# A nanobody against a ryanodine receptor Ryr domain: reading the interface

A histidine on one of the target's helices is the landmark of this site, touched by both CDR1 and CDR3 of the starting nanobody. The target is a ryanodine receptor Ryr domain-containing protein, possibly just one domain of it. All structures and outcomes here reflect how a structure prediction model sees the interface, and none was measured in a lab.

Target sequence: MPVDWVARICHEANRAVQALTNDPAPSPAWEDAPEWQRESAVAGVETARSGATPEQLHESWRAHKEADGWTYGDVKDADAKTHPCLVPYGELPAEQRAKDAIFHAIVRAVS

Starting nanobody: EVQLAESGGGLVEPGGSLRLSCAASGRGFSLLVLGWGRQAPGKQRELVATIGAGGLTKYVDSVKGRFTISRDNAKNTVYLQMNSLKPEDTAVYYCNARAISRDDEPVDSWGQGTQVTVSS

Predicted starting complex, target first:
């Protein structure tokens, strides 16, 4: 299955989880998503196909944010550079880990 | 802190070749999306090539077939091989790194740049 088709499926699955969990900042539909978001989904599918785990991806993202001066905060705030997911993978809320697990499960199922 | 240091720029005649290198420091290099951007005088910086963690490459049309991006995760290095250089390729070239995220606009890390000048 083409990588961009898998990425769209994953993006829409994530949106379904966001709706069920009342995410305050839900992603737009794939057709309305900004280029960075579609590109990031494609990169995520490629990386999962190469064998990276959800934990490895989370830790890579966390390291990159921390290197840019971001720290933990209860709310995402770009002016303060705080993000509620800047914690070790095992400390992530279950709903956030579920989104990552679903993403990787889809990629594995259609490979 | 991700630090990106470019090298390999210089003056070259049209039709020539250059190989740019970018050394990265910091954690998680192997899972970053890496790229090269360029900024010509009076223009906005544009990404011209990217390479994903699994090796998937993308190029803008103006460099496709002439430029090749590659990465060496063991050396924490990304390369840009530039062949068949043209005067319009003259720019400051910047290394780029971006972490994968679905819910957040990415934070781009950029190097300080290396000048490439294509002139007879």
């Amino acid at each position: 299955m083409p990588v961009d088709w898998v990425a769209r499926i994953c993006h829409e699955a994530n949106r379904a989880v966001q709706a069920l969990t009342n995410d305050p900042a839900p992603s737009p539909a794939w057709e309305d998503a900004p280029e960075w978001q579609r590109e990031s989904a494609v990169a995520g599918v490629e990386t999962a196909r190469s064998g990276a785990t959800p934990e490895q991806l989370h830790e890579s993202w966390r390291a990159h944010k921390e290197a840019d001066g971001w720290t933990y905060g209860d709310v995402k705030d770009a002016d303060a550079k705080t993000h509620p997911c800047l914690v070790p993978y095992g400390e992530l809320p279950a709903e956030q880990r579920a989104k990552d697990a679903i993403f990787h499960a889809i990629v594995r199922a259609v490979s | 802190e991700v630090q990106l240091a470019e090298s390999g720029g210089g003056l070259v005649e049209p039709g020539g070749s250059l190989r740019l290198s970018c050394a990265a420091s910091g954690r998680g290099f192997s899972l970053l999306v890496l790229g090269w951007g360029r900024q010509a005088p009076g223009k906005q910086r544009e990404l011209v090539a990217t390479i994903g963690a699994g090796g998937l490459t993308k190029y803008v049309d103006s460099v496709k077939g002439r430029f090749t991006i590659s990465r060496d995760n063991a050396k924490n290095t990304v390369y840009l091989q530039m062949n068949s250089l043209k005067p319009e390729d003259t720019a400051v070239y910047y290394c780029n790194a971006r972490a994968i995220s679905r819910d957040d606009e990415p934070v781009d890390s950029w190097g300080q740049g290396t000048q490439v000048t294509v002139s007879s």

Numbering runs sequentially along each chain, with no antibody scheme. Substitutions are always in the binder, and each variant is built on and compared with the working design, the best so far.

## CDR3 and the edge of CDR2

I100→Y + R102→Y underperforms in silico. Binder I100 lies against target A43, G44 and T47, whereas the tyrosine shifts toward E39 and S40, keeping A43. Binder Y102 reaches target G44 and L57 but gives up arginine's salt bridge to D100. Neighboring hydrogen bonds to target S40 and N14 also vanish, so two new rings may be more than this stretch of loop accommodates.

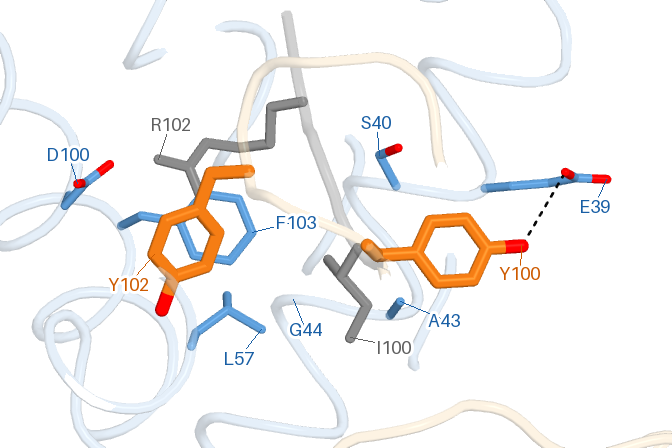
R102→Y and I100→Y near target A43, L57 and D100, with old side chains gray, new ones orange and target residues blue. Here and below, any dashes link polar atoms that lie close in one sampled model; some don't hold up in repeat predictions, and the text doesn't count them.

With G54→K + V107→H, the modelled interaction gets weaker. Lysine extends from a position that hardly met the target to lie along its E46, R49 and S50, and histidine adds a hydrogen bond to target D68. However, binder I100 comes away from target G44 and T47, which may outweigh those gains.

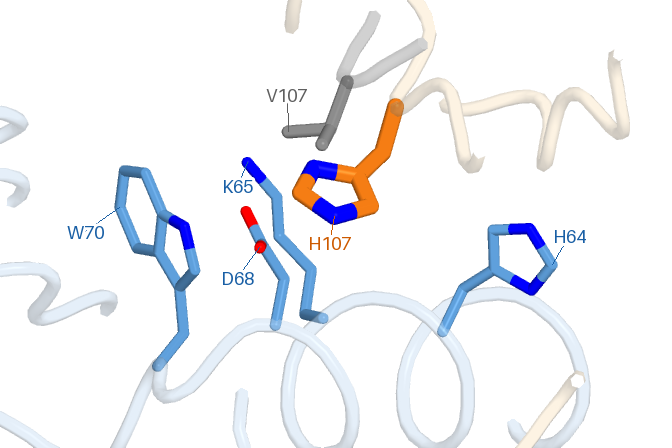
V107→H beside target H64, K65, D68 and W70.

G54→L + D103→F is predicted to boost binding and becomes the working design. Leucine covers target E46, R49 and S50, with a backbone hydrogen bond to E46. At binder 103, a hydrogen bond to target N14 and a salt bridge to K99 give way to ring packing against N14, Q96, K99 and D100. Polar side chains have nonpolar stems that either newcomer could usefully bury, though the credit cannot be divided.

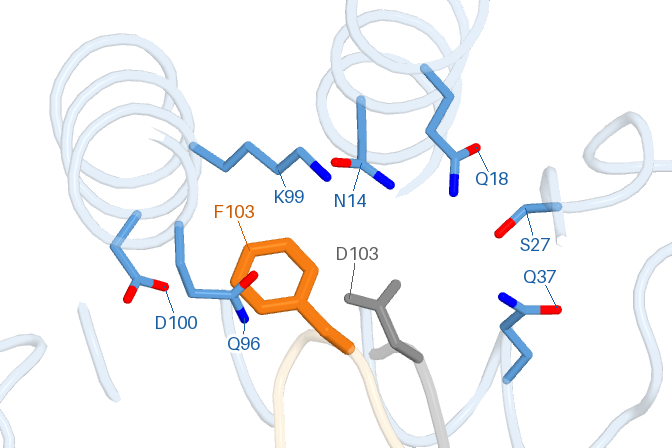
D103→F among target N14, Q96, K99 and D100.

## The CDR1 and CDR2 flanks, and the CDR3 tip

L32→Y + G52→D makes the modelled interaction far weaker. Binder L32 only grazes target S60 and H64, and binder G52 only grazes target E46. The variant has no reliable placement, so crowding or charge repulsion is just a guess.

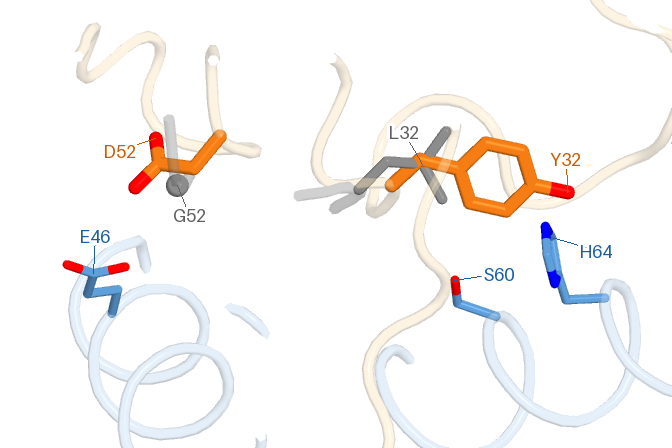
L32→Y and G52→D with target E46, S60 and H64.

S101→N + R102→W leaves predicted binding about level, and the working design stays. Asparagine rests on target W61 as serine did. Tryptophan trades the salt bridge to target D100 and contact with L57 for packing on C10, G44 and V45, apparently an even exchange.

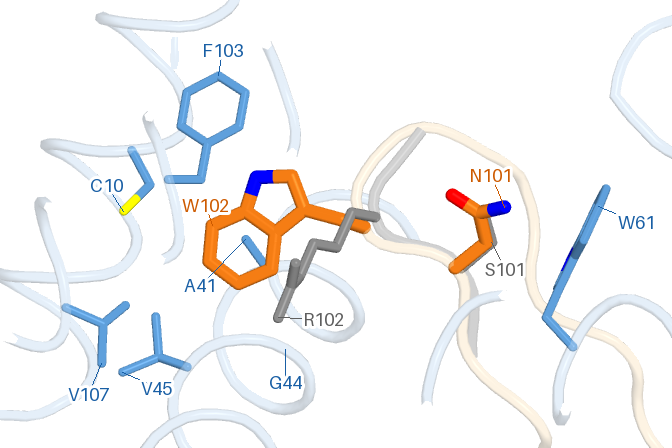
R102→W and S101→N near target C10, G44, V45 and W61.

G52→D + G55→Y badly underperforms in silico, again without a trustworthy pose. Both binder glycines sit by target E46, which G55 hydrogen-bonds through its backbone. Glycine permits close approach and unusual backbone angles, and either replacement could remove that freedom.

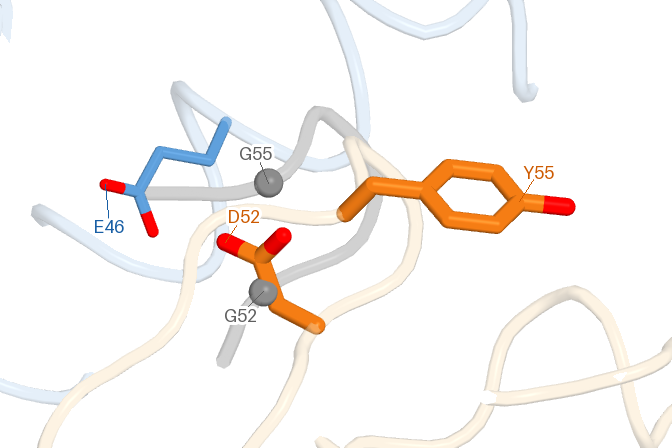
G52→D and G55→Y beside target E46.

L31→Y is predicted to diminish binding. Leucine leans on target Q56, and tyrosine keeps that contact while hydrogen-bonding to Q56 and reaching A52. Farther off, CDR3 loses touch with target L57 and K99, so the larger ring may seat the whole nanobody less well.

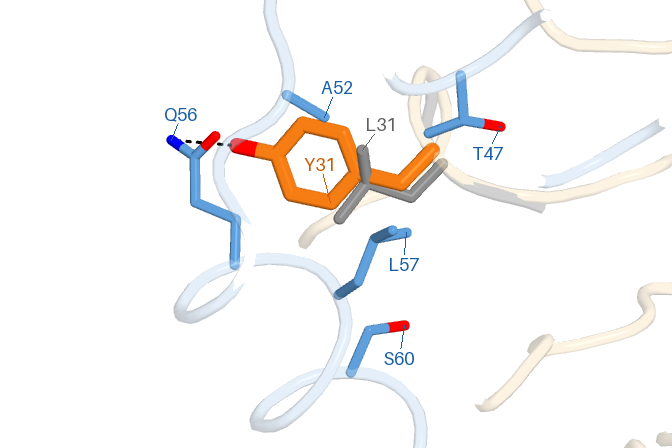
L31→Y near target A52, Q56, L57 and S60.

The modelled interaction also weakens with F103→K + V107→N. Lysine leaves phenylalanine's patch around target N14 and K99, hydrogen-bonding to H58 and lying against W61, H83 and C85. Asparagine replaces valine's packing on target H64 and K65 with a hydrogen bond to K65. The new polar bonds seem not to repay the lost nonpolar contact.

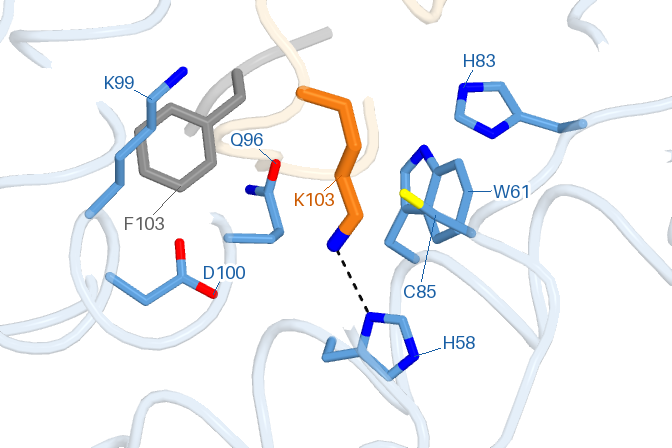
F103→K with target H58, W61, H83, C85 and K99.

G52→K alone is predicted to diminish binding sharply, and no dependable complex emerges. Lysine might look like a natural partner for nearby target E46, yet it fares badly, as the aspartate variants did. That suggests a limit of space or backbone shape, whatever the charge.

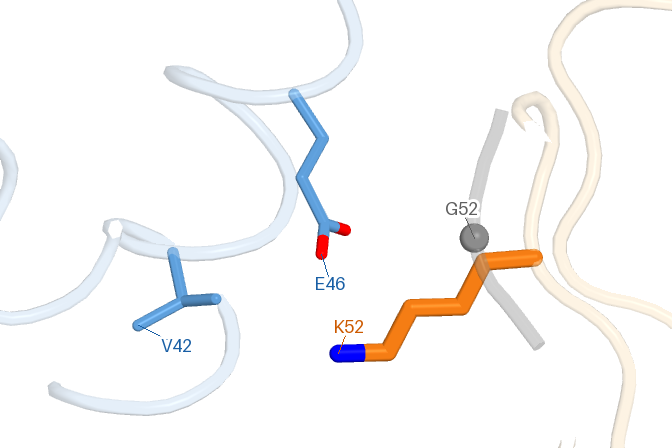
G52→K next to target V42 and E46.

L31→K falls far short of the working design in silico. Leucine's contact with target Q56 looks modest, but with lysine the model cannot settle on a pose. Together with the tyrosine result, this suggests a preference for a compact nonpolar side chain.

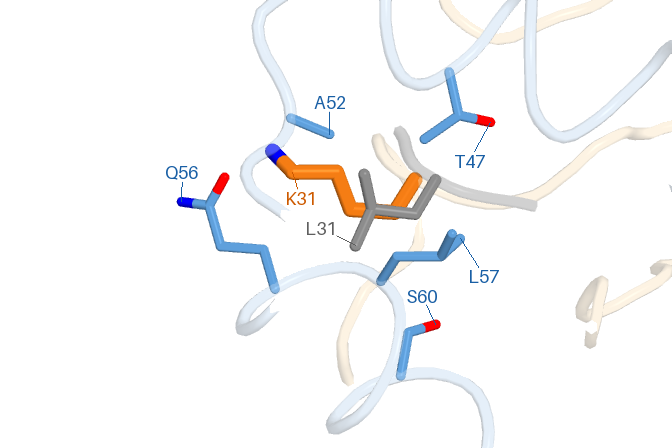
L31→K near target T47, Q56 and L57.

## Around the target's W61 and H64

With L54→I + S101→I, the modelled interaction gets much weaker. Binder I54 keeps target E46 and S50 but misses R49, while binder I101 still touches target W61. Adjacent CDR3 contacts with target L57 and D100 disappear. Isoleucine branches right beside the backbone, which could constrain either loop.

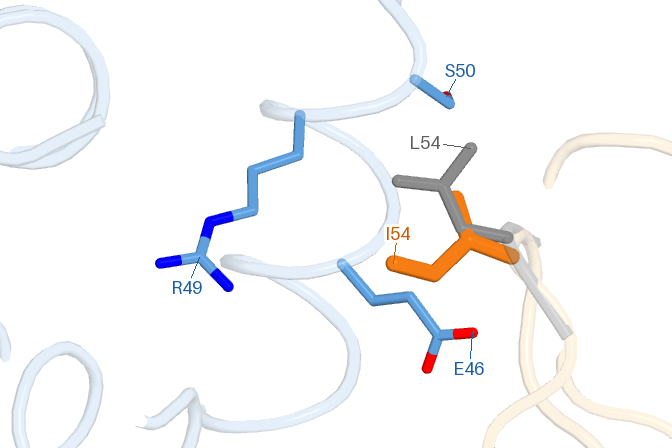
L54→I against target E46, R49 and S50.

R27→Y + D104→N outperforms the working design in silico and takes its place. Arginine hardly reached target H64, whereas tyrosine lies across S60, A63 and H64 and gains a backbone hydrogen bond to H64. Asparagine stays against target W61 and H83 but loses aspartate's salt bridge to K76 and hydrogen bond to H83. The new CDR1 packing is the more obvious gain, although neither substitution is tested alone.

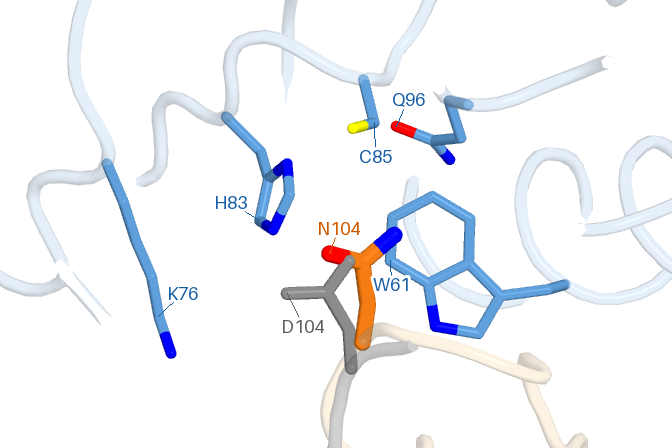
D104→N among target W61, K76 and H83.

G52→L + P106→I is predicted to diminish binding greatly. Leucine does reach target V42, A43 and E46, but binder G55 loses its backbone hydrogen bond to E46, consistent with too little room at 52. Isoleucine fails to hold proline's contact with target W36 and also removes a ring that may brace CDR3.

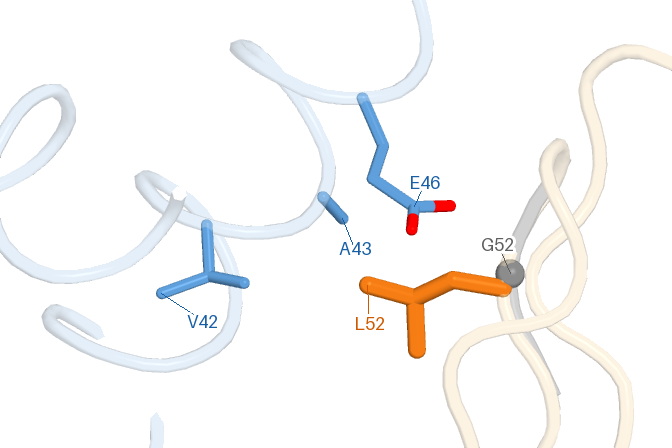
G52→L beside target V42, A43 and E46.

L32→K + S101→T makes the modelled interaction far weaker. Lysine swaps packing on target H64 for a hydrogen bond to S60, and binder Y27 loses its backbone bond to H64. Threonine still meets target W61, but it branches like isoleucine, so either substitution could be responsible.

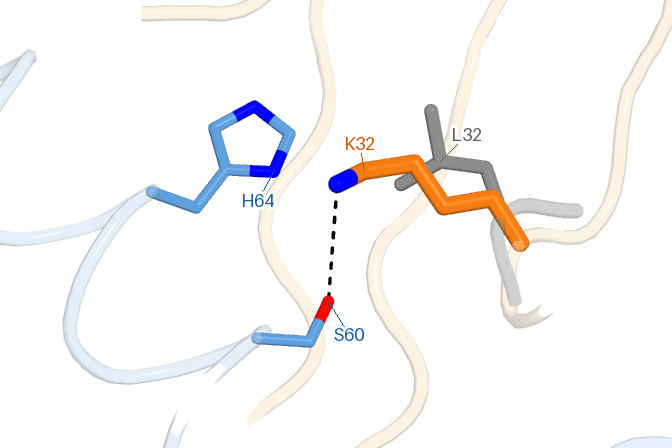
L32→K near target S60 and H64.

## The surface near target L57 and D100, and its neighbors

R102→S leaves predicted binding essentially unchanged and is not kept. In the working design, arginine contacts target L57 and F103 and hydrogen-bonds to the backbone of D100, while serine scarcely reaches them. Arginine apparently contributes little overall, perhaps because confining a flexible, charged side chain offsets its contacts.

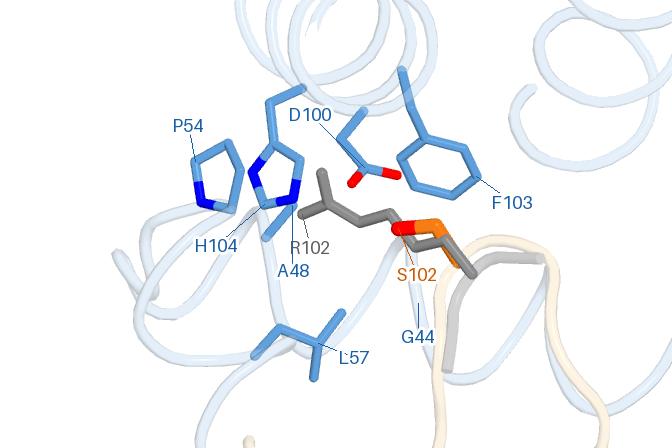
R102→S facing target L57, D100, F103 and H104.

With R102→Y alone, the modelled interaction gets stronger, and the substitution is carried forward. Tyrosine retains target L57 and F103 and also packs against G44, P54 and D100. Its flat ring seems to fit this largely nonpolar surface, though the tryptophan variant shows that bulk is no guarantee. The earlier loss with I100→Y may therefore reflect that partner substitution or the different background.

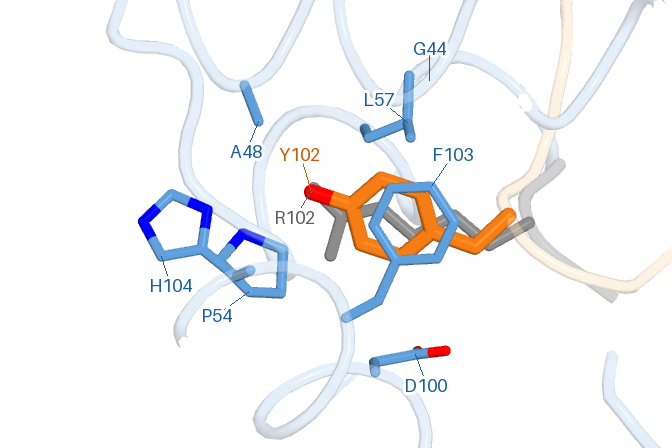
R102→Y among target G44, P54, L57, D100 and F103.

Y102→R + F103→Y underperforms heavily in silico. Restoring arginine surrenders target G44, P54 and L57. Binder Y103 leaves target N14 and K99 to hydrogen-bond with H58, much as lysine did, and binder N104 loses target W61 and H83. The salt bridge from binder R98 to target E39 goes too. Beyond undoing the gain at 102, a polar tip at 103 may pull the loop out of position.

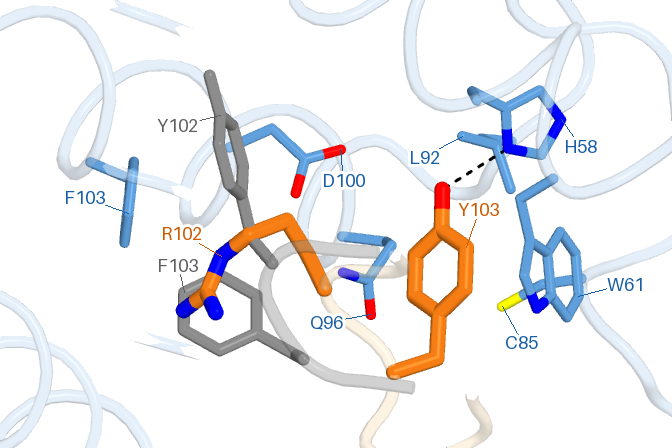
F103→Y and Y102→R with target H58, W61, C85, D100 and F103.

L54→I + S101→D performs about the same in silico, so the working design stands. Isoleucine now keeps all of leucine's contacts with target E46, R49 and S50, and aspartate rests on target W61 like serine. This points toward S101→I as the trouble in the earlier pairing, although the background has changed.

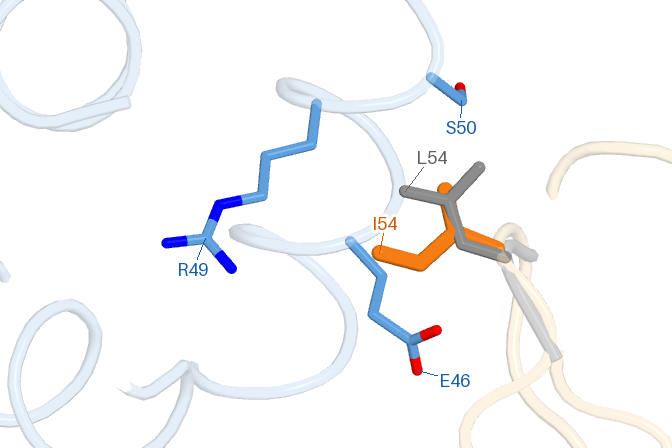
L54→I alongside target E46, R49 and S50.

## What this target wants from a binder

The best design overall carries R27→Y + G54→L + R102→Y + D103→F + D104→N. It far outperforms the starting nanobody in silico, with a confidently predicted interface.

Final nanobody: EVQLAESGGGLVEPGGSLRLSCAASGYGFSLLVLGWGRQAPGKQRELVATIGALGLTKYVDSVKGRFTISRDNAKNTVYLQMNSLKPEDTAVYYCNARAISYFNEPVDSWGQGTQVTVSS

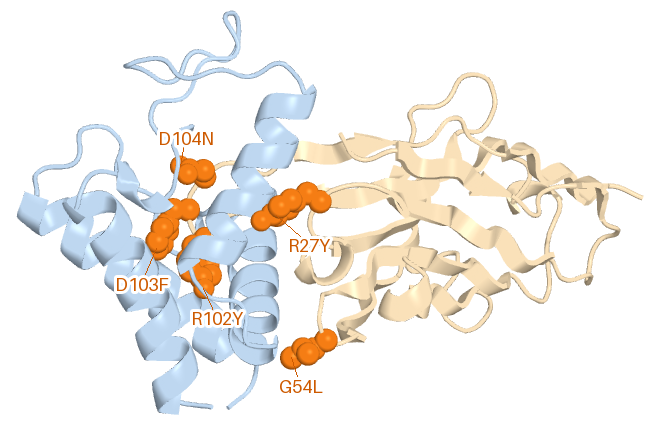
The final complex, with the target pale blue, the binder pale orange and side chains that differ from the start as orange spheres.

The predictions favor aromatic packing at the CDR3 tip: binder Y102 against target G44, P54, L57 and F103, and binder F103 against target N14 and K99. Of the retained substitutions, only the tyrosine at 102 shows a gain on its own. Around that tip, the favored design keeps binder I100 on target A43 and L57, P106 on target W36, V107 on target H64 and K65, and R98 paired with target E39. Binder N104 rests on target W61 and H83. Serine, asparagine and aspartate all appear acceptable at binder 101.

In CDR2, the predictions favor glycine at 52, leucine or isoleucine at 54, and a backbone from 53 to 56 that is free to hydrogen-bond with target E46. In CDR1, they favor tyrosine at 27 along the target's S60–H64 helix, with leucines at 31 and 32.

They disfavor adding a side chain at binder 52 and placing lysine or tyrosine at 31. Less certainly, since these come from paired substitutions, they disfavor replacing L32, branching beside the backbone at 101, and a polar tip at 103. A new hydrogen bond or salt bridge alone is a poor guide here, as several variants gain one while predicted binding falls.